# Fitting a minibinder to a Geomicrobium acetyltransferase

A binder at this site had to cover greasy and aromatic side chains while accommodating the charged residues around them. Burying nonpolar surface is generally favorable, but stripping water from a charge is costly unless a partner replaces it. The target was an acetyltransferase from an unclassified Geomicrobium, and the binder had 69 residues.

Target sequence: MIRKASPQDIDAIINIWHEGSILAHSFIRPDYWNSQIDEMKTTYIPMSVTYVKVENMKIVGFISMVENYLAALFVDQHYQNSGIGKELLECGKKQREHMKVKVYKKNTKAVNFYERNGFIKVESLVDENTNEQECLMEWNGKHD

Starting binder: MEKEFKKLNIPVKVYFHAGDGKLYILTKDGAVFIIYEDGKLKPSFWGYLPDKEYKELKEFVKENFLKEN

Computed backbone of the complex, before any changes:
Amino acid sequence: MIRKASPQDIDAIINIWHEGSILAHSFIRPDYWNSQIDEMKTTYIPMSVTYVKVENMKIVGFISMVENYLAALFVDQHYQNSGIGKELLECGKKQREHMKVKVYKKNTKAVNFYERNGFIKVESLVDENTNEQECLMEWNGKHD
Amino acid sequence: MEKEFKKLNIPVKVYFHAGDGKLYILTKDGAVFIIYEDGKLKPSFWGYLPDKEYKELKEFVKENFLKEN
Repeated sequence: MIRKASPQDIDAIINIWHEGSILAHSFIRPDYWNSQIDEMKTTYIPMSVTYVKVENMKIVGFISMVENYLAALFVDQHYQNSGIGKELLECGKKQREHMKVKVYKKNTKAVNFYERNGFIKVESLVDENTNEQECLMEWNGKHD
Repeated sequence: MEKEFKKLNIPVKVYFHAGDGKLYILTKDGAVFIIYEDGKLKPSFWGYLPDKEYKELKEFVKENFLKEN
């Protein structure tokens, strides 16, 4: 079941985001993600529209949108390869004509996931916070 | 506090949290920028802003929210 997040969900969302960020980004020191926890709780999640996937009364993934920007999409590692990421992404695409996302270039699993789901690379960036290279990717739902 | 600033080509919403001294800037494209007390404008990983608009925003913030030393 996918539903809109509620305030009670914040700790589960942060845990999935934190563990997922560290696992996906071995090229970035975990201290960077640790330093963002407070802002995730107080600012980033509250300013976003967030949907959660629930399995067996447990939150196992989420997507957060700020307008047409996909700010985060994470699935609990024990539930990966089960189609949950695609389900959440389709929820984010609902009622939108386009979406943008930034992905670290070295996170090839995520780049491949977005490409398989209709995103294309449109720009190369450098993340000022980590000095790692990123791809800006875009989905345009009118004509794949 | 939400304000629209005429100097920018993009509309922005600006949030200032007096308790932590941070400035949060949201654009229509979801960009979130944080200004720490050291005067640095840092983009959040939670958003994106094209380079031209980012340069304009940096100058706007410098002129309106930072002391030059």

Nothing was tested at the bench: all structures and binding effects were model predictions. In each round, a script mutated the template, meaning the best binder so far. Mutations always refer to the binder.

## The binder's two central loops

Round 1 changed tryptophan 46 to leucine and glycine 47 to leucine. The tryptophan had nestled among target Met40, Tyr44, Ile45 and Ala71, while the glycine backbone hydrogen-bonded to target Lys102. Predicted affinity fell, and the template stayed. The variant could not be placed reliably, so either the lost ring or the added bulk could have been responsible.

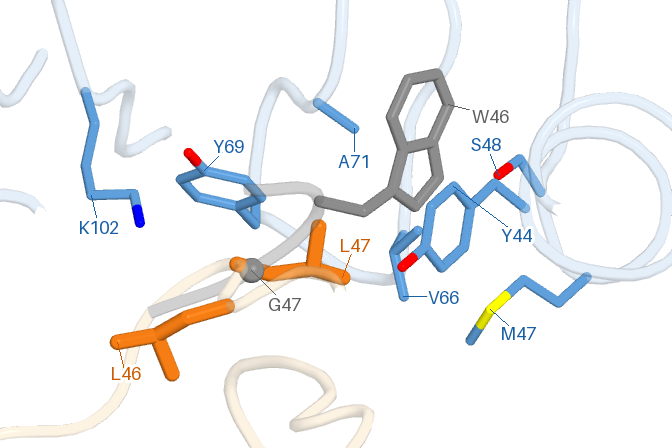
Tryptophan 46 and glycine 47 to leucine, overlaid on the earlier pose near target Tyr44, Ala71 and Lys102, with old side chains gray, new ones orange and target residues blue. Throughout, dashed lines are the polar contacts of just the one model drawn; the description keeps to bonds found in a majority of the models.

Round 2 mutated alanine 31 to leucine and tyrosine 36 to lysine, neither of which had held a steady contact. The pair outperformed the start in silico and became the template. Leu31 reached target Tyr44 and Met47, while Lys36 found no partner. Added nonpolar burial was a plausible cause, although the mutations were not separated and contacts shifted elsewhere too.

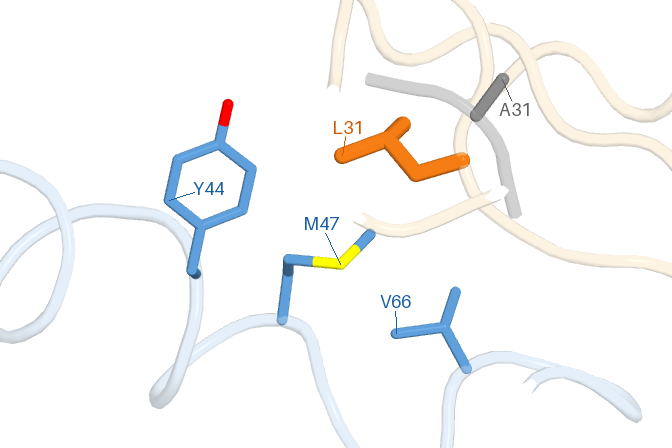
Alanine 31 to leucine, beside target Tyr44, Met47 and Val66.

In round 3, glycine 30 to leucine replaced a residue that grazed target Val66, Glu67 and Tyr69. Predicted affinity fell sharply, and the glycine was kept. No dependable binding geometry emerged; the loop may have lacked room for leucine or needed glycine's backbone freedom.

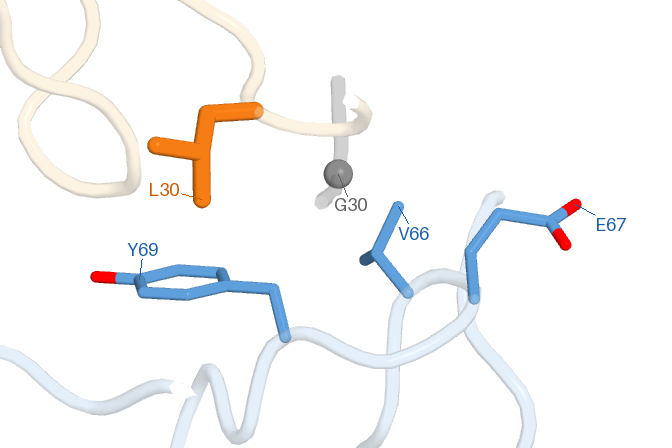
Glycine 30 to leucine, near target Val66, Glu67 and Tyr69.

Round 4 took phenylalanine 45 to proline. In this template the ring only brushed target Tyr44, Tyr69, Lys102 and Asn129. Predicted affinity rose, and the proline was carried forward. It settled against target Tyr44, suggesting that the bulky ring had been a poor fit.

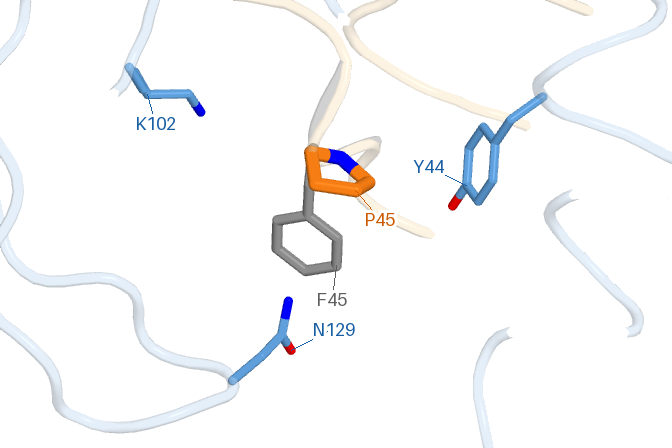
Phenylalanine 45 to proline, with target Tyr44, Lys102 and Asn129.

Round 5 combined proline 45 to lysine with tryptophan 46 to phenylalanine. Both had rested on target Tyr44, the tryptophan also filling the pocket around it. Predicted affinity was essentially unchanged, so the template stood. Lys45 formed a salt bridge with target Glu39 and a hydrogen bond to Gln36, while Phe46 covered less of the pocket. A gain may have offset a loss.

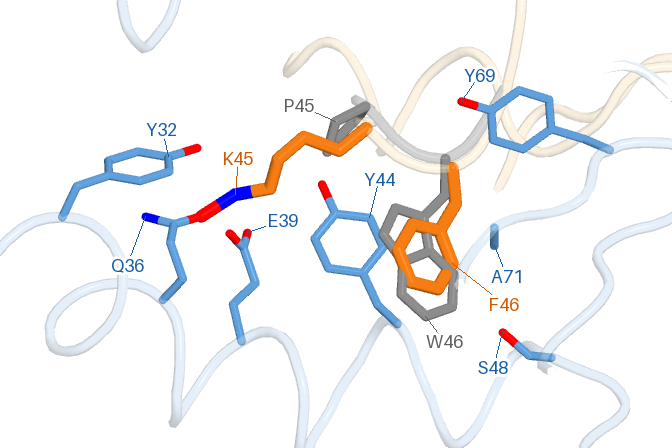
Proline 45 to lysine and tryptophan 46 to phenylalanine, near target Gln36, Glu39, Tyr44 and Ala71.

## Along the target helix

Round 6 changed aspartate 20 to threonine and aspartate 51 to glutamate, both at positions without a lasting target contact. This variant outperformed the template in silico and replaced it. Thr20 leaned on target Pro46, and binder His17 gained a hydrogen bond to that proline's backbone and contact with target Met47. Glu51 remained unengaged. An uncharged threonine plausibly suited the proline ring, though it was never tested alone.

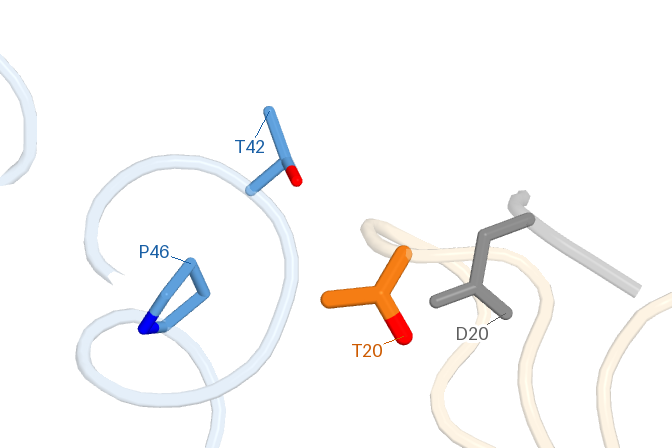
Aspartate 20 to threonine, beside target Thr42 and Pro46.

Round 7 tried lysine 22 to glutamine, where the lysine had lain against target Thr43. Predicted affinity fell, so the lysine stayed. Gln22 hydrogen-bonded to that threonine, but binder His17 and Thr20 lost their contacts. The new bond apparently did not repay those losses.

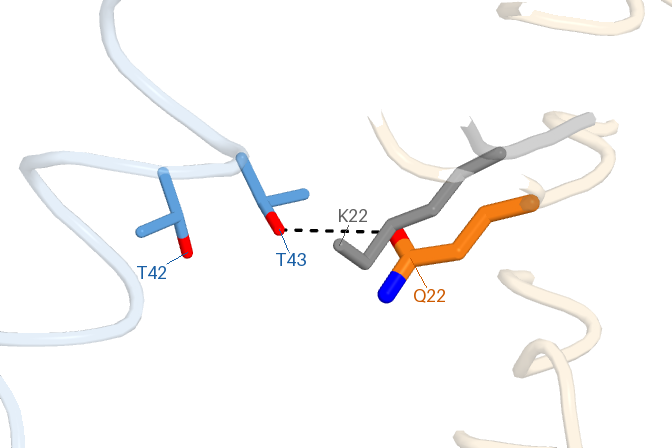
Lysine 22 to glutamine, next to target Thr42 and Thr43.

In round 8, isoleucine 34 to asparagine altered a side chain resting on target Tyr44. The variant underperformed badly in silico and was dropped. Asn34 merely skimmed target Thr43. A polar amide was probably a poor substitute for hydrocarbon against the aromatic ring.

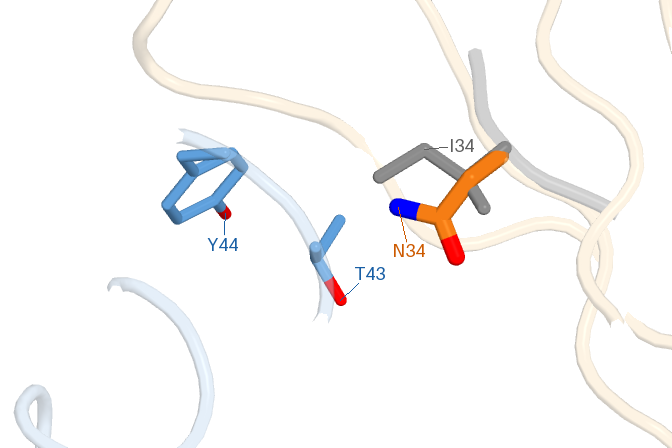
Isoleucine 34 to asparagine, with target Thr43 and Tyr44.

Round 9 paired tyrosine 24 to leucine with isoleucine 34 to methionine. The tyrosine had hydrogen-bonded to the backbone of target Thr43 and touched Met47; the isoleucine had covered target Tyr44. Predicted affinity fell, leaving the template in place. The nonpolar contacts survived, but the hydrogen bond did not, and binder His17 disengaged. Either mutation could have contributed.

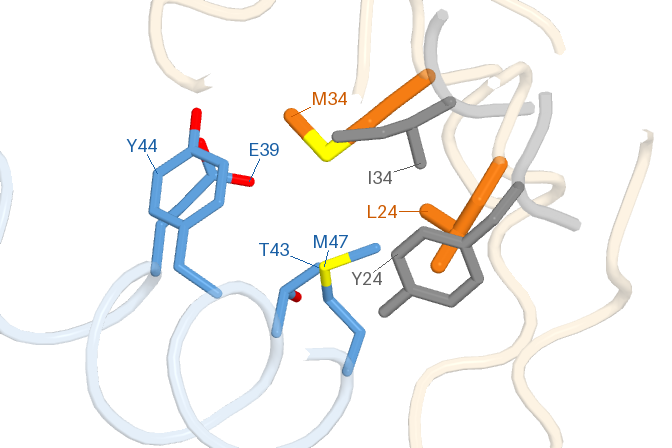
Tyrosine 24 to leucine and isoleucine 34 to methionine, near target Thr43, Tyr44 and Met47.

## The loops and neighboring strands

Round 10 made two mutations, glycine 30 to alanine and glycine 47 to valine. The first glycine had sat lightly against target Val66, Glu67 and Tyr69, and the second had bonded through its backbone to target Lys102. The pair underperformed in silico and was discarded. Ala30 hardly met the target and Val47 kept the backbone bond, but binder Lys13 lost its salt bridge to target Glu67. Added side chains may have distorted either loop.

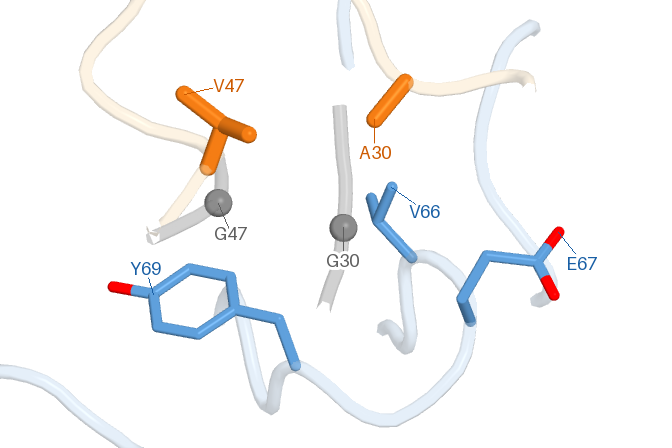
Glycine 30 to alanine and glycine 47 to valine, with target Val66, Glu67 and Tyr69.

Round 11 turned leucine 31 to proline at a position spanning target Tyr44 and Met47. A steep fall in predicted affinity followed, and the leucine was retained. Pro31 touched only the methionine. This supported a role for leucine's reach to the tyrosine, although proline might also have strained the loop.

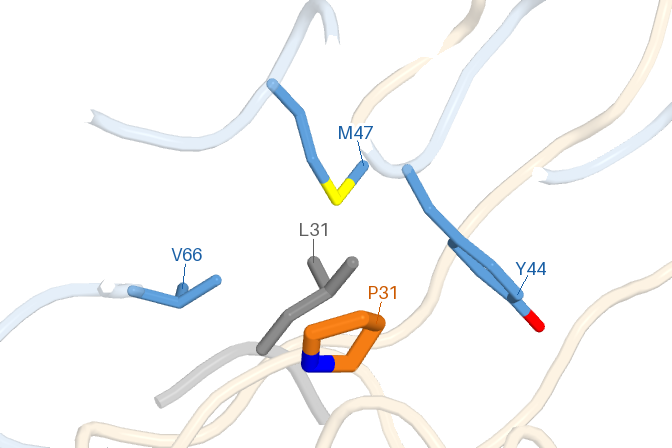
Leucine 31 to proline, beside target Tyr44, Met47 and Val66.

Round 12 changed tyrosine 24 to phenylalanine and glycine 47 to glutamate. The old residues had hydrogen-bonded to target Thr43 and Lys102, respectively. Predicted affinity fell a long way, and neither mutation was kept. Phe24 lay against target Thr43 and Met47 but had no hydroxyl for the hydrogen bond. Glu47 preserved its backbone bond without gaining a salt bridge, so it may have added an unpaired charge.

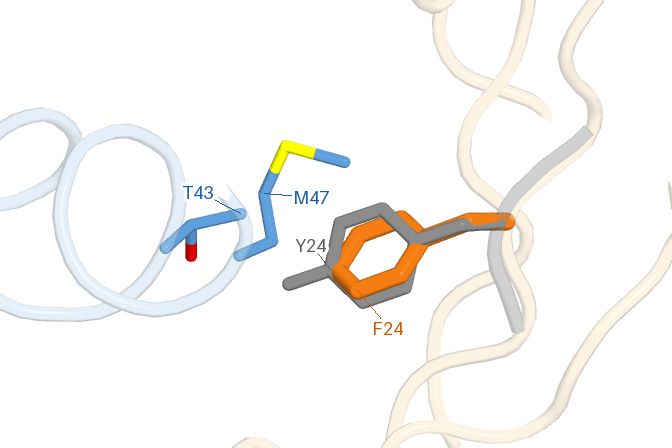
Tyrosine 24 to phenylalanine, with target Thr43 and Met47.

Round 13 repeated tyrosine 24 to phenylalanine, giving up the same bond to target Thr43, alongside aspartate 29 to glutamate. The aspartate had hydrogen-bonded to target His98 and formed a salt bridge with Lys100. This design underperformed in silico and was set aside. Glu29 reproduced both interactions, which cast suspicion on the missing hydroxyl. The milder fall than in round 12 also hinted that Glu47 had carried its own cost.

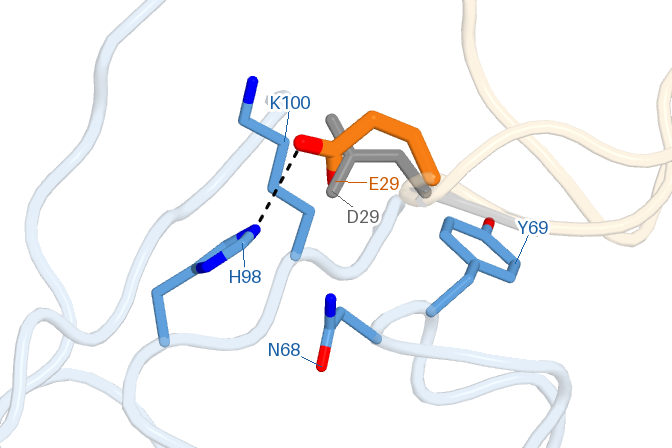
Aspartate 29 to glutamate, near target His98 and Lys100.

## Around target Tyr44, Glu39 and Glu67

Round 14 mutated proline 45 to glutamate. The proline had contacted target Tyr44 and, through its backbone, Lys102. Predicted affinity fell heavily, so the template was unchanged. Glu45 held no stable contact, and binder Lys42 lost a salt bridge with target Glu39. Since lysine at position 45 had reached that same glutamate, charge repulsion was a possible cause.

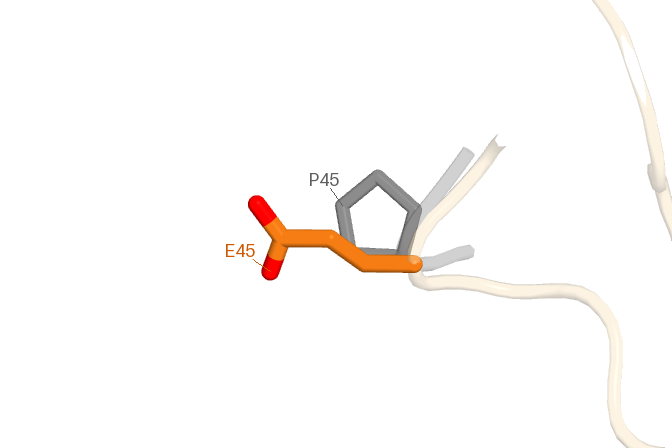
Proline 45 to glutamate, with the old binder overlaid on the new pose and no target residue close enough to draw.

Round 15 tested proline 45 to methionine, again replacing the residue that met target Tyr44 and Lys102. Predicted affinity held about level, and the template was kept. Met45 lay against the tyrosine and bonded to it through the backbone. Proline's rigidity therefore seemed dispensable.

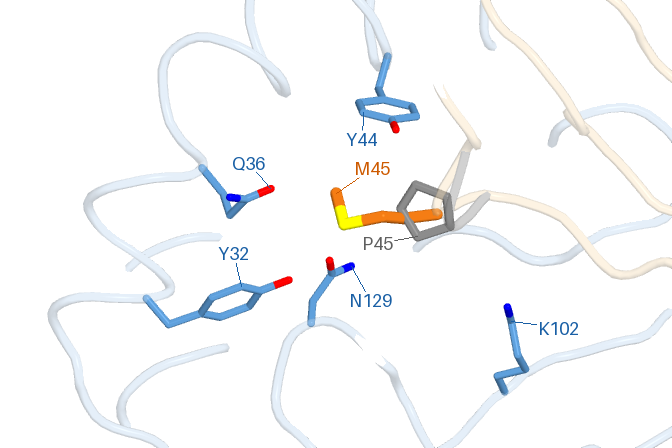
Proline 45 to methionine, near target Gln36, Tyr44 and Lys102.

Round 16 introduced tyrosine 24 to methionine and proline 43 to methionine. The tyrosine had engaged target Thr43 and Met47, whereas the proline had only grazed target Tyr44. The variant underperformed by a wide margin in silico and went no further. Binder Met24 kept only the contact with target Met47, and binder Met43 scarcely reached target Glu128. The lost hydrogen bond may have mattered, as may the changed backbone at position 43.

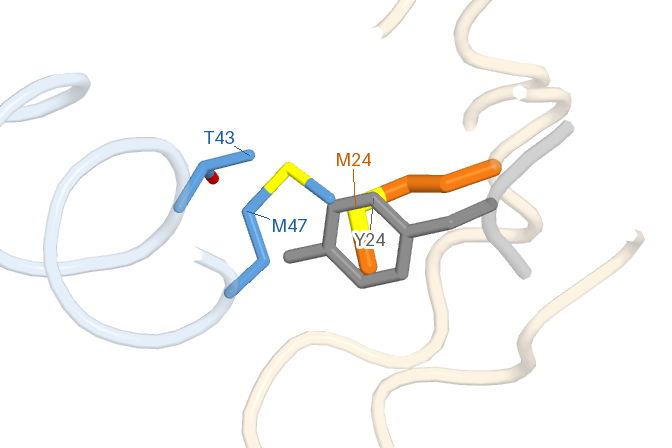
Tyrosine 24 to methionine, beside target Thr43 and Met47.

Round 17 joined lysine 13 to glutamate with tyrosine 24 to alanine. The lysine had formed a salt bridge with target Glu67, and the tyrosine had linked target Thr43 and Met47. Predicted affinity fell sharply, and both mutations were discarded. Glu13 now faced a like charge, while Ala24 touched only the methionine. Repulsion and the lost hydrogen bond probably both contributed.

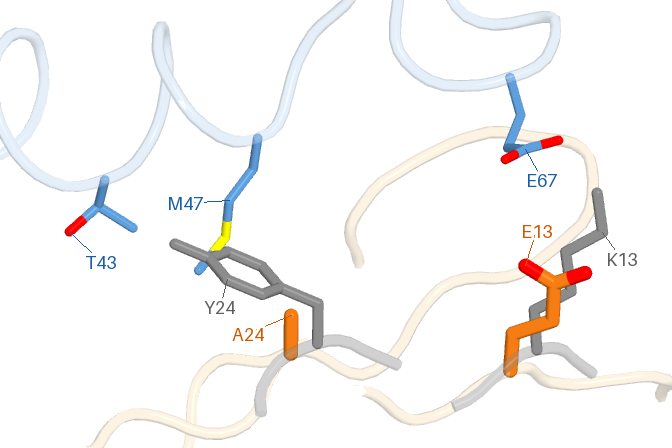
Lysine 13 to glutamate and tyrosine 24 to alanine, with target Thr43, Met47 and Glu67.

Round 18 changed lysine 36 to tyrosine, restoring the starting residue, and proline 45 to serine. The lysine had lacked a steady partner; the proline had touched target Tyr44 and Lys102. Predicted affinity rose, making this the new template. Tyr36 lay against target Glu39 and hydrogen-bonded to it, while Ser45 kept the backbone bond to target Lys102. The tyrosine's new contact offered a likely explanation, but the two effects were not separated.

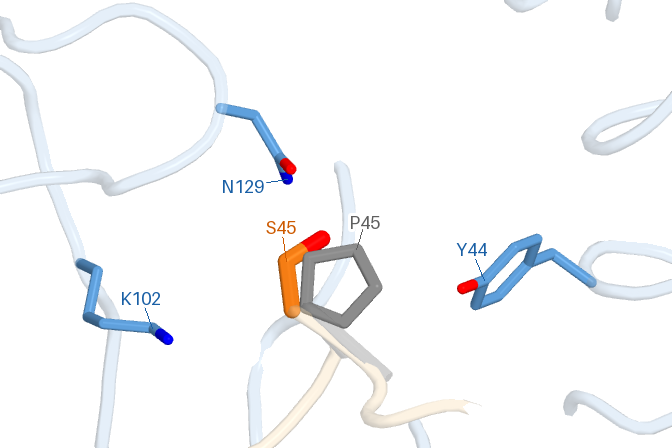
Proline 45 to serine, near target Tyr44, Lys102 and Asn129.

## What this target wants from a binder

The round 18 design was the best overall and far outperformed the start in silico, with a confidently modelled interface. It differed from the start by Thr20, Leu31, Ser45 and Glu51.

Final binder: MEKEFKKLNIPVKVYFHAGTGKLYILTKDGLVFIIYEDGKLKPSSWGYLPEKEYKELKEFVKENFLKEN

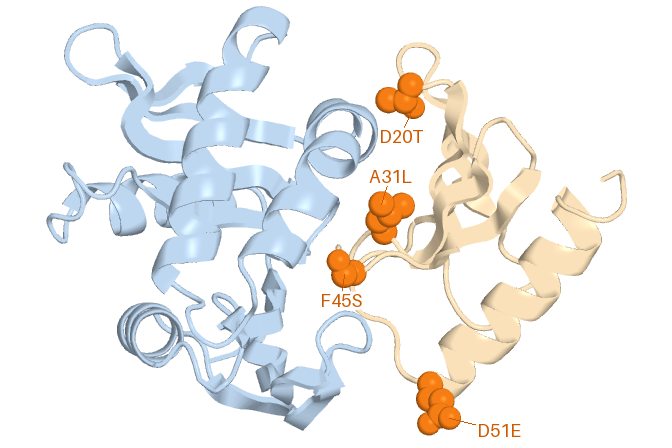
The final complex, with the target pale blue, the binder pale orange and side chains that differ from the start as orange spheres.

The predictions favored nonpolar cover for target Tyr44 and Met47. Binder Leu31 and Ile34 had the clearest support, since proline and asparagine, respectively, were each very costly alone. Binder Trp46 filled the adjoining pocket, where phenylalanine was tolerated alongside Lys45.

Around that core, the models favored binder Tyr24 bonding to the backbone of target Thr43. Every variant replacing it underperformed in silico, though each carried a second mutation. The favored rim placed binder Thr20 and His17 at target Pro46, binder Lys22 at target Thr43, and binder Tyr36 at target Glu39. Complementary charges paired binder Lys13 with target Glu67 and binder Asp29 with target Lys100.

Binder position 45 accepted several side chains, but the predictions argued against glutamate there and against bulk at Gly30. With less certainty, because the mutations came in pairs, they also discouraged replacing binder Gly47 or putting an acid at position 13.